The target is a YlxR domain-containing protein from Arsenicicoccus.

Target sequence: MRTCVGCREVAARTALLRVVAESDDDGQWHVAADPHKRRAGRGAWLHPDPACLDLAVRRKAFGRALRAEVAVDAPALRAWVEEQAASRSRSVDTPSSPLPAPSENRKRV

Starting binder sequence: SRAALYRLINYFDPLFRRLGVSDDRFNELLDDAVVRVNAEAGEEPDSDGMSEAELERMRRLMERAYRRIRRAA

This is the structural model for those sequences.
Amino acid sequence: MRTCVGCREVAARTALLRVVAESDDDGQWHVAADPHKRRAGRGAWLHPDPACLDLAVRRKAFGRALRAEVAVDAPALRAWVEEQAASRSRSVDTPSSPLPAPSENRKRV
Amino acid sequence: SRAALYRLINYFDPLFRRLGVSDDRFNELLDDAVVRVNAEAGEEPDSDGMSEAELERMRRLMERAYRRIRRAA
């Protein structure tokens, strides 16, 4: 069980995204996703939802939890979270029905 | 810069850890102190850019919490 840095609710580790501080080539620290939970160093935990990300950004909670002065916004982490949400929406369209007909090789305009 | 806040956090982090305070508990104490300091401004919590006066209030809140936990230990 871990505490989400955004909403402050306790959740199973399997329901949370681990995040870490990562420096870029310019020496600026950023919050980065650690979806496999294998990266070294101190981590924080976040529901992979835009709502919890927004709360953590507004409260400046990542830096405190990571003990590091990270960039206030987390654009790379937001992109990751939003892609996960979009991926869930695409998987709803995965058909259990047969393949499209063989004539469905036309491009859309 | 935000550096002064993080120096303060990193000053207290090992002190509370030596008292057996977990990372989650320390984060809760930090968050409570930030909320209290920002509430005196009457605005939504703004940023890591606390004034020198706000940082001093933050330090005092953290020192008080440290003494309270140490006495209870």

All structures and binding outcomes here are computed from modelled interfaces, not measured.

The first step is Asp48Glu, in a loop of the binder. The variant shows essentially unchanged predicted binding. Asp48 only grazes target Lys60, and the longer glutamate finds no steady partner, so the starting design remains the running best.

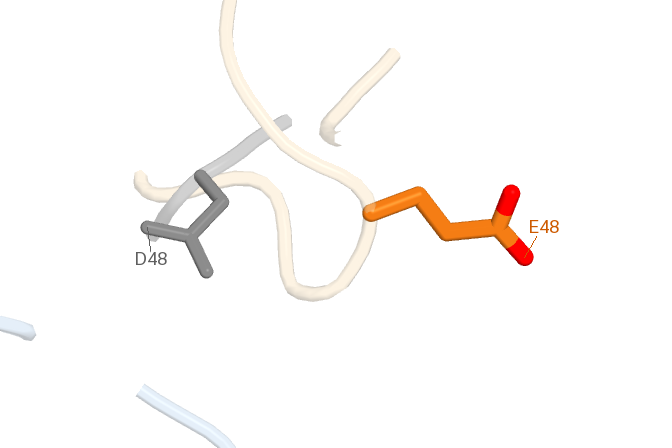
Asp48Glu, with the old binder laid onto the new pose, the old side chain gray and the new one orange; target residues, blue in close-ups, are too distant to appear here. In every panel, a dashed line is a polar contact in that particular model; the text goes by what most predictions agree on, which may be fewer bonds.

In silico, the Arg17Glu variant's affinity is on par with the running best. Arg17, in the binder's first helix, lies near the like charge of target Arg42. Reversing the charge should relieve any repulsion, but the glutamate makes no lasting contact, and the mutation is not kept.

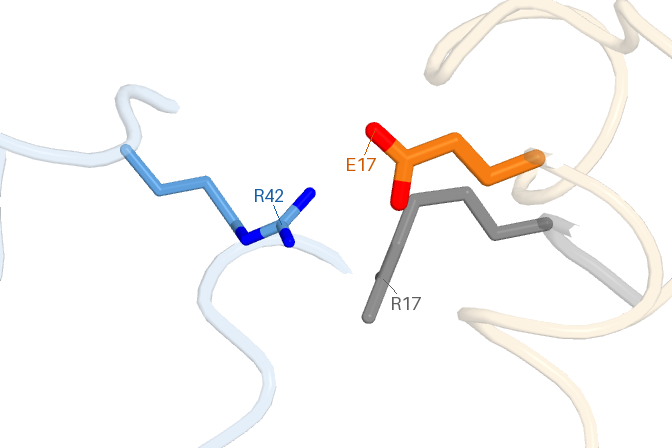
Arg17Glu, with target Arg42.

For Ile9Phe, the prediction is much weaker binding. Ile9, also in the first helix, rests against target Arg64, whose long aliphatic stem can serve as a nonpolar surface. The variant cannot be placed reliably on the target, so it is only an inference that the ring is too bulky for this site.

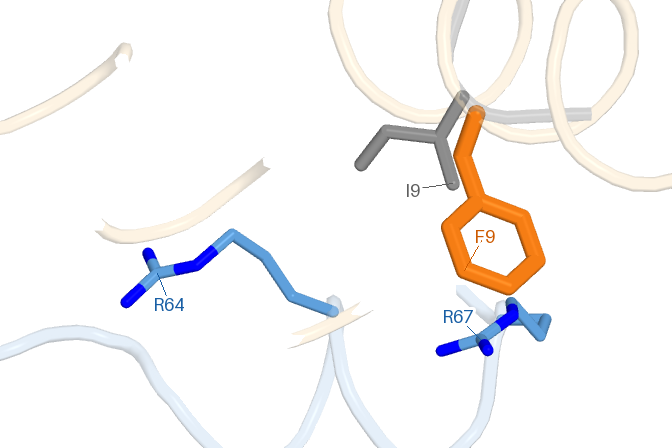
Ile9Phe laid onto the earlier pose, with target Arg64 and Arg67.

Asp24Lys+Asp31Asn+Glu44Ala appears highly detrimental to predicted binding. In the binder's second helix, Asp24 brushes target Thr3 and Asp31 forms salt bridges with target Arg8, Arg59 and Arg64. In the loop, Glu44 pairs with target Arg58. The variant has no dependable pose. Stripping negative charge from a binder that faces so many arginines is a likely cause, though the step cannot apportion the loss among the mutations.

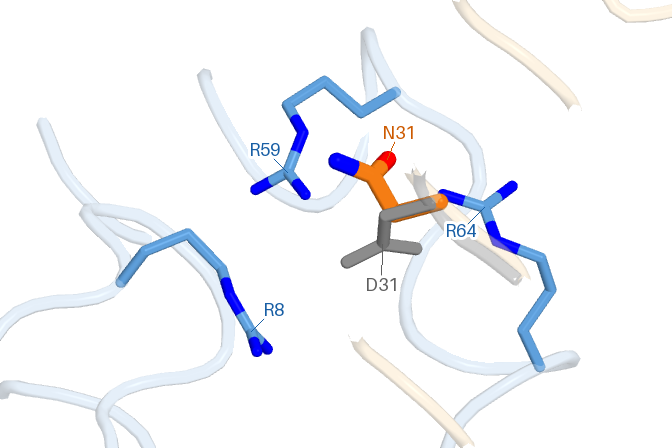
Asp31Asn laid onto the earlier pose, with target Arg8, Arg59 and Arg64.

The sequence containing Asp13Tyr is predicted to bind far more loosely. From the first helix, Asp13 makes salt bridges with target Arg42 and Arg67 and lies against the latter. With tyrosine, the binding mode becomes uncertain, presumably because a large neutral ring cannot replace a compact carboxylate between positive charges.

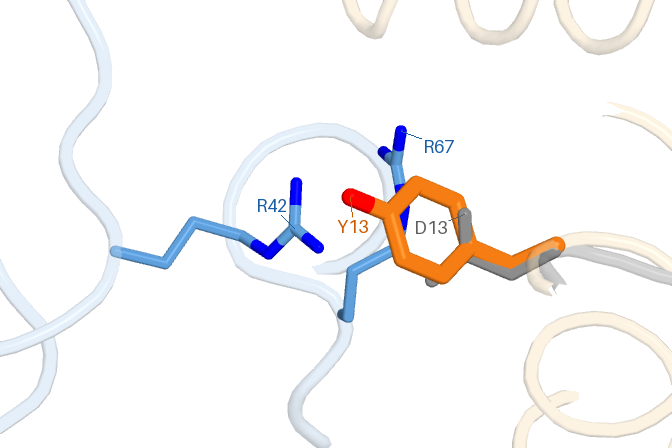
Asp13Tyr laid onto the earlier pose, with target Arg42 and Arg67.

The Arg2Pro mutant is expected to bind more avidly than the running best. Binder Arg2 both leans on target Glu69 and forms a salt bridge with it, whereas proline keeps only the packing. The contacts do not explain the gain, although proline is often comfortable at the start of a helix. Arg2Pro is carried forward.

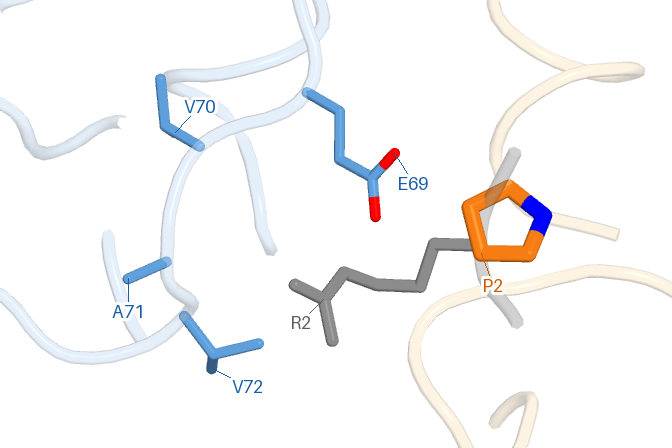
Arg2Pro, with target Glu69, Val70, Ala71 and Val72.

The Tyr6Lys variant shows greatly reduced binding in the model. Tyr6, in the first helix, covers target Gly63, Ala68 and Glu69, and with lysine no clear pose emerges. Small residues such as glycine and alanine leave a shallow surface that probably suits a broad ring better than a flexible, charged chain.

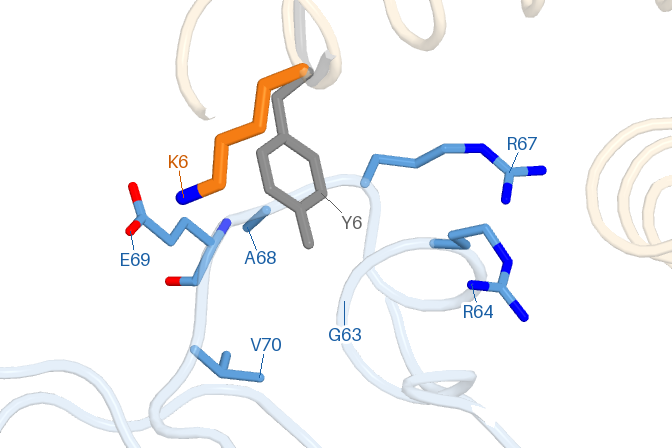
Tyr6Lys laid onto the earlier pose, with target residues including Gly63, Ala68 and Glu69.

The Asp24Asn variant's computed affinity declines steeply. In the running best, binder Asp24 now sits against target Thr3 and hydrogen-bonds to it, while asparagine hardly reaches that residue. The side chains are nearly the same size, which suggests that the carboxylate matters, as a stronger hydrogen-bond acceptor or through its charge.

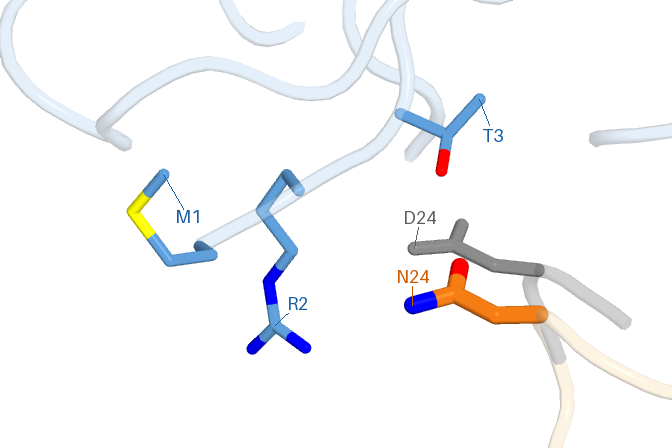
Asp24Asn, with target Met1, Arg2 and Thr3.

For Asp48Pro, the prediction is little change in binding. The loop aspartate only skims target Lys60 and Val72, and proline holds no steady contact. Little seems to be lost or gained, and the running best stands.

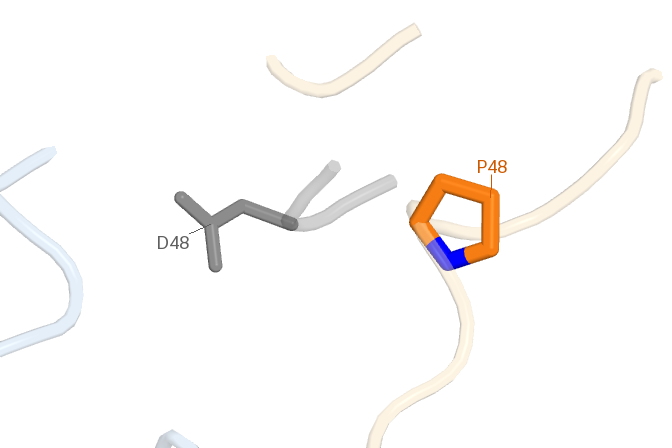
Asp48Pro, with the old binder laid onto the new pose and no target residue near enough to draw.

Asp31Gln appears strongly detrimental to modelled binding. Binder Asp31 forms salt bridges with target Arg8 and Arg64. Glutamine still touches Arg8 and hydrogen-bonds to Arg64, but the ion pairs are gone, as is the hydrogen bond from binder Asp24 to target Thr3. A neutral amide seems a poor substitute for charge here, even when it reaches the same partners.

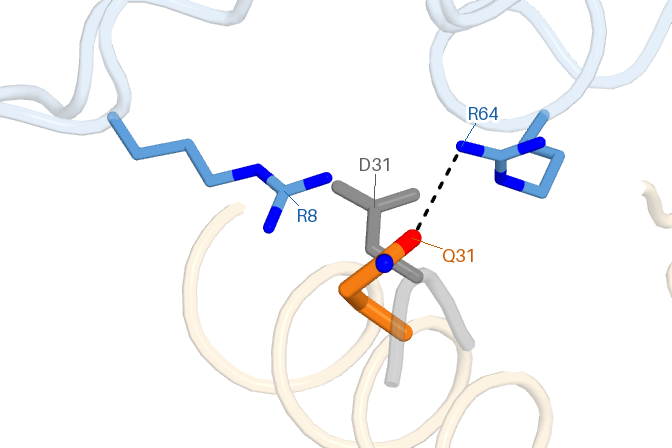
Asp31Gln, with target Arg8 and Arg64.

The sequence containing Tyr6His+Asn10Gln+Leu30Asp binds much more loosely in the model. In the running best, Tyr6 lies over target Gly63, Ala68 and Glu69, Asn10 hydrogen-bonds from the first helix to the backbone of target Arg67, and Leu30 presses on target Arg64 from the second. The variant's placement is unresolved. A smaller ring, a longer amide and a charge in place of a nonpolar contact could each contribute.

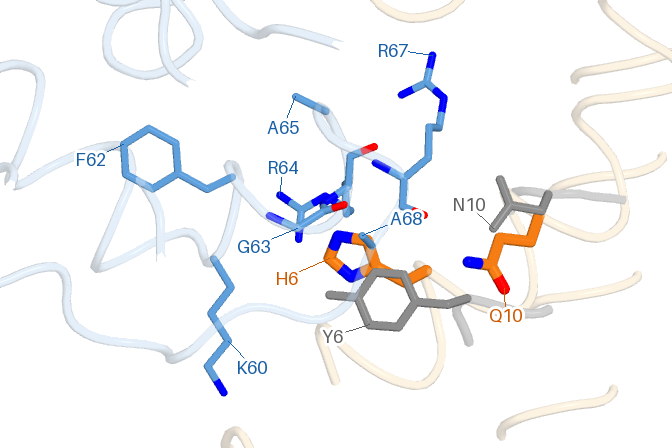
Tyr6His+Asn10Gln laid onto the earlier pose, with target residues including Gly63, Arg64, Arg67 and Ala68.

The Asp46Tyr mutant is expected to bind far more avidly than the running best. At this stage, Asp46 in the binder's loop has no stable partner, whereas tyrosine settles against target Arg59. Aromatic rings pair well with arginine through stacking and cation–π attraction, which plausibly outweighs the accompanying loss of packing between binder Ile9 and target Arg64. Asp46Tyr joins Arg2Pro in the running best.

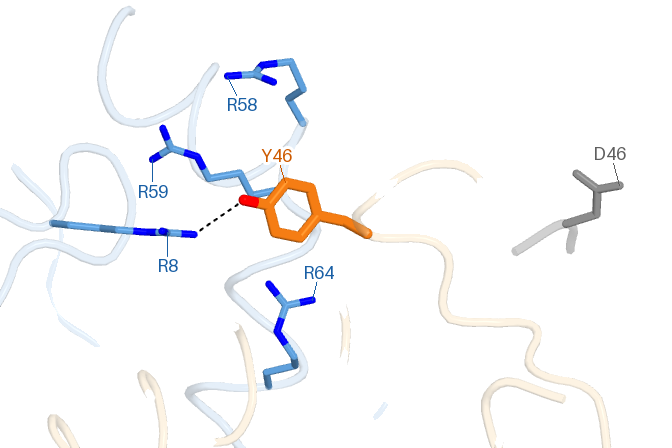
Asp46Tyr, with the old binder laid onto the new pose and target Arg8, Arg58, Arg59 and Arg64 drawn.

The Glu54Gln variant shows about the same predicted binding. Neither side chain engages the target from this position in the third helix. Binder Tyr46 picks up a contact with target Arg64, but without evident benefit, and the mutation is set aside.

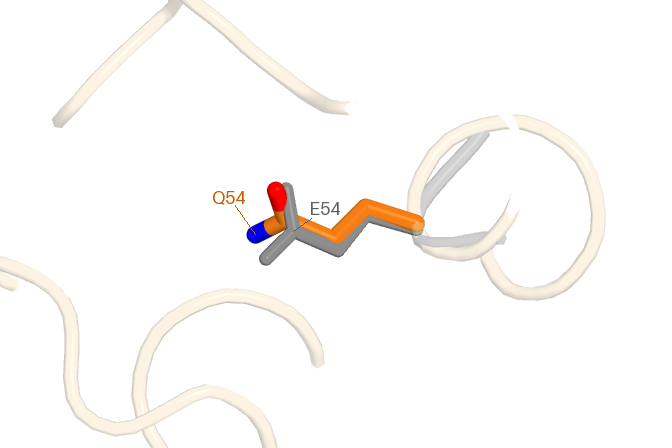
Glu54Gln, with no target residue near enough to draw.

In silico, the Gly49Asp variant's affinity is level with the running best. This loop position makes no persistent contact as either glycine or aspartate, suggesting that extra negative charge does little without a partner. Gly49 stays.

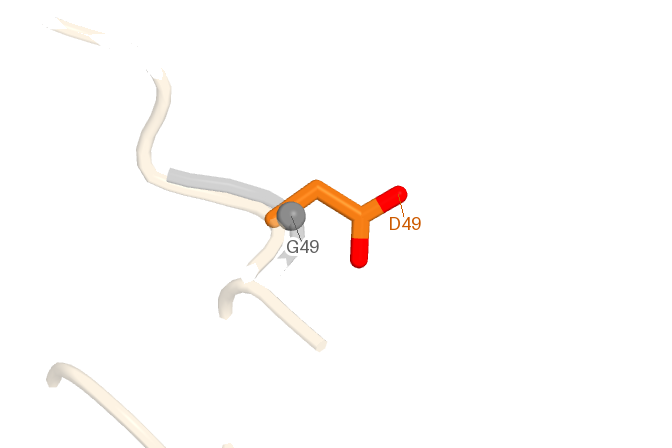
Gly49Asp, with no target residue within drawing range.

For Pro2Lys, the prediction is binding much like that of the running best. Lysine rests on target Glu69 as proline does, forming no salt bridge despite the opposite charges. The position seems tolerant of quite different side chains, and Pro2 remains.

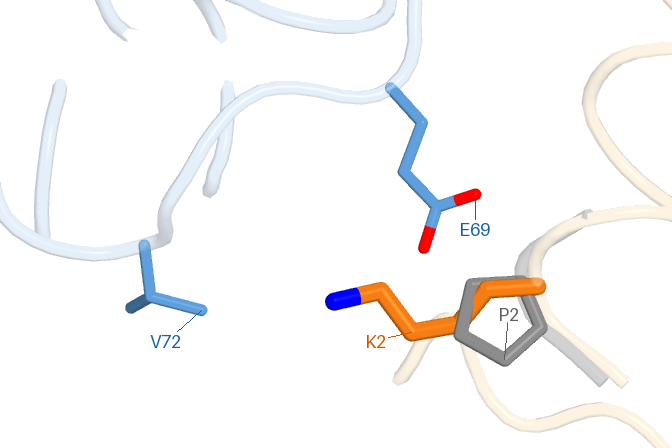
Pro2Lys, with target Glu69 and Val72.

Arg17Glu+Leu30Asp+Val34Glu appears very damaging to predicted binding. Beforehand, binder Arg17 is near target Arg42, while Leu30 lies against target Arg64 and Val34, a helical turn away, just reaches it. The variant yields no trustworthy pose. Arg17Glu alone is neutral in the starting design, so suspicion falls on the other mutations, without separating them. Acids apparently cannot stand in for this nonpolar patch, even beside an arginine.

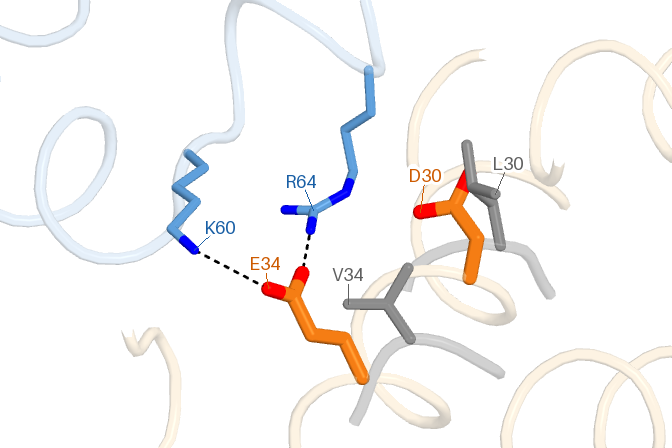
Leu30Asp+Val34Glu, with target Lys60 and Arg64.

The sequence containing Pro2Arg+Glu43Ala+Asp48Glu is predicted to bind more tightly, and it becomes the running best. The restored Arg2 keeps the packing against target Glu69 and hydrogen-bonds to the backbone of target Val70. Loop position 43 has no regular partner before or after. Asp48, which by now forms a salt bridge with target Lys60, gives way to a glutamate that lies along Lys60 and pairs with target Arg64. Binder Tyr6 also gains packing against target Arg64 and Arg67 and a hydrogen bond to the Arg64 backbone. Glutamate's longer reach may help, but Asp48Glu alone is neutral in the starting design, and no single mutation can take the credit.

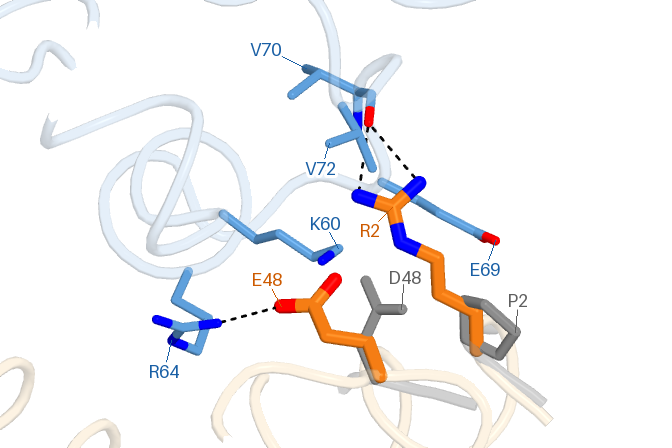
Pro2Arg+Asp48Glu, with target Lys60, Arg64, Glu69, Val70 and Val72.

The Asp23Ser mutant is expected to bind about as well as the running best, and it is not adopted. Asp23, in the second helix, forms salt bridges with target Arg42 and Arg67, which serine scarcely contacts. Binder Asn27 also loses its packing against target Ala65. The contacts would suggest a penalty; perhaps binder Asp13, which pairs with the same arginines, makes Asp23 dispensable.

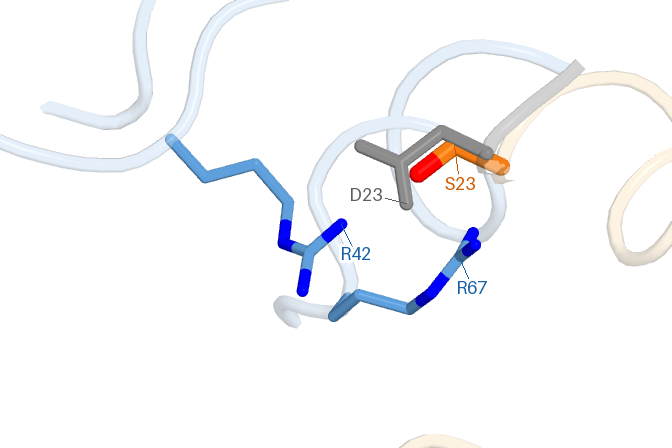
Asp23Ser, with target Arg42 and Arg67.

The Ala3Tyr+Asn27Met+Leu30Ala variant shows sharply reduced predicted binding. Position 3, in the first helix, stays at the fringe of target Glu69. Met27 touches target Ala61 as well as Ala65 but lacks the hydrogen bond that Asn27 makes to target Arg67. Ala30 no longer reaches target Arg64. Elsewhere, binder Asp31 gains packing against Arg64, and binder Tyr6 loses it against Arg67. The lost hydrogen bond and the lost leucine contact are both plausible causes.

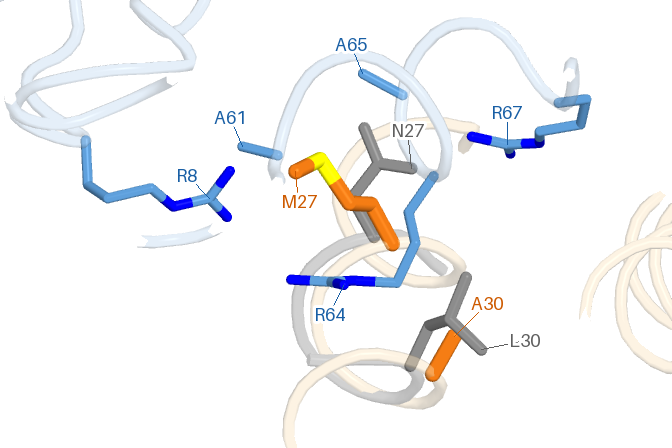
Asn27Met+Leu30Ala, with target Arg8, Ala61, Arg64, Ala65 and Arg67.

The best design of the series differs from the start by Glu43Ala+Asp46Tyr+Asp48Glu, with position 2 back to arginine. It is predicted to bind far better than the starting design, and its interface is modelled with confidence.

Final binder sequence: SRAALYRLINYFDPLFRRLGVSDDRFNELLDDAVVRVNAEAGAEPYSEGMSEAELERMRRLMERAYRRIRRAA

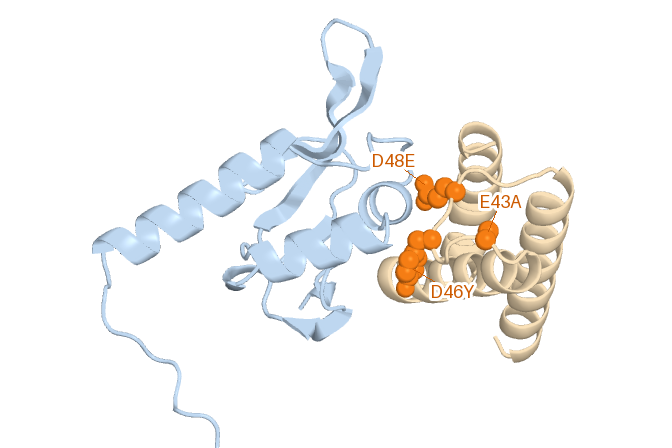
The final complex, with the target pale blue, the binder pale orange and the side chains that differ from the start as orange spheres.

The predictions favor a binder that meets this target's arginines with both well-placed acids and nonpolar packing. Aspartate is preferred at binder position 13, against target Arg42 and Arg67; at 31, against target Arg64; and at 24, against target Thr3. Tyrosine is favored at position 6, over the target surface around Gly63 and Ala68, and at 46, where it lies on target Arg59 and in the final design also hydrogen-bonds to target Arg8. Position 9 does far better with isoleucine than with phenylalanine.

Binder Leu30 and Glu48 beside target Arg64, and binder Asn10 and Asn27 beside target Arg67, also look worth keeping, although their support comes from combined mutations. Binder positions 2, 17, 23, 49 and 54 tolerate the single substitutions tried. The predictions argue against neutralizing the key aspartates, replacing the ring at position 6 with a charged chain, adding bulk at position 9, or trading the second helix's nonpolar contacts for acids merely because the target is positively charged.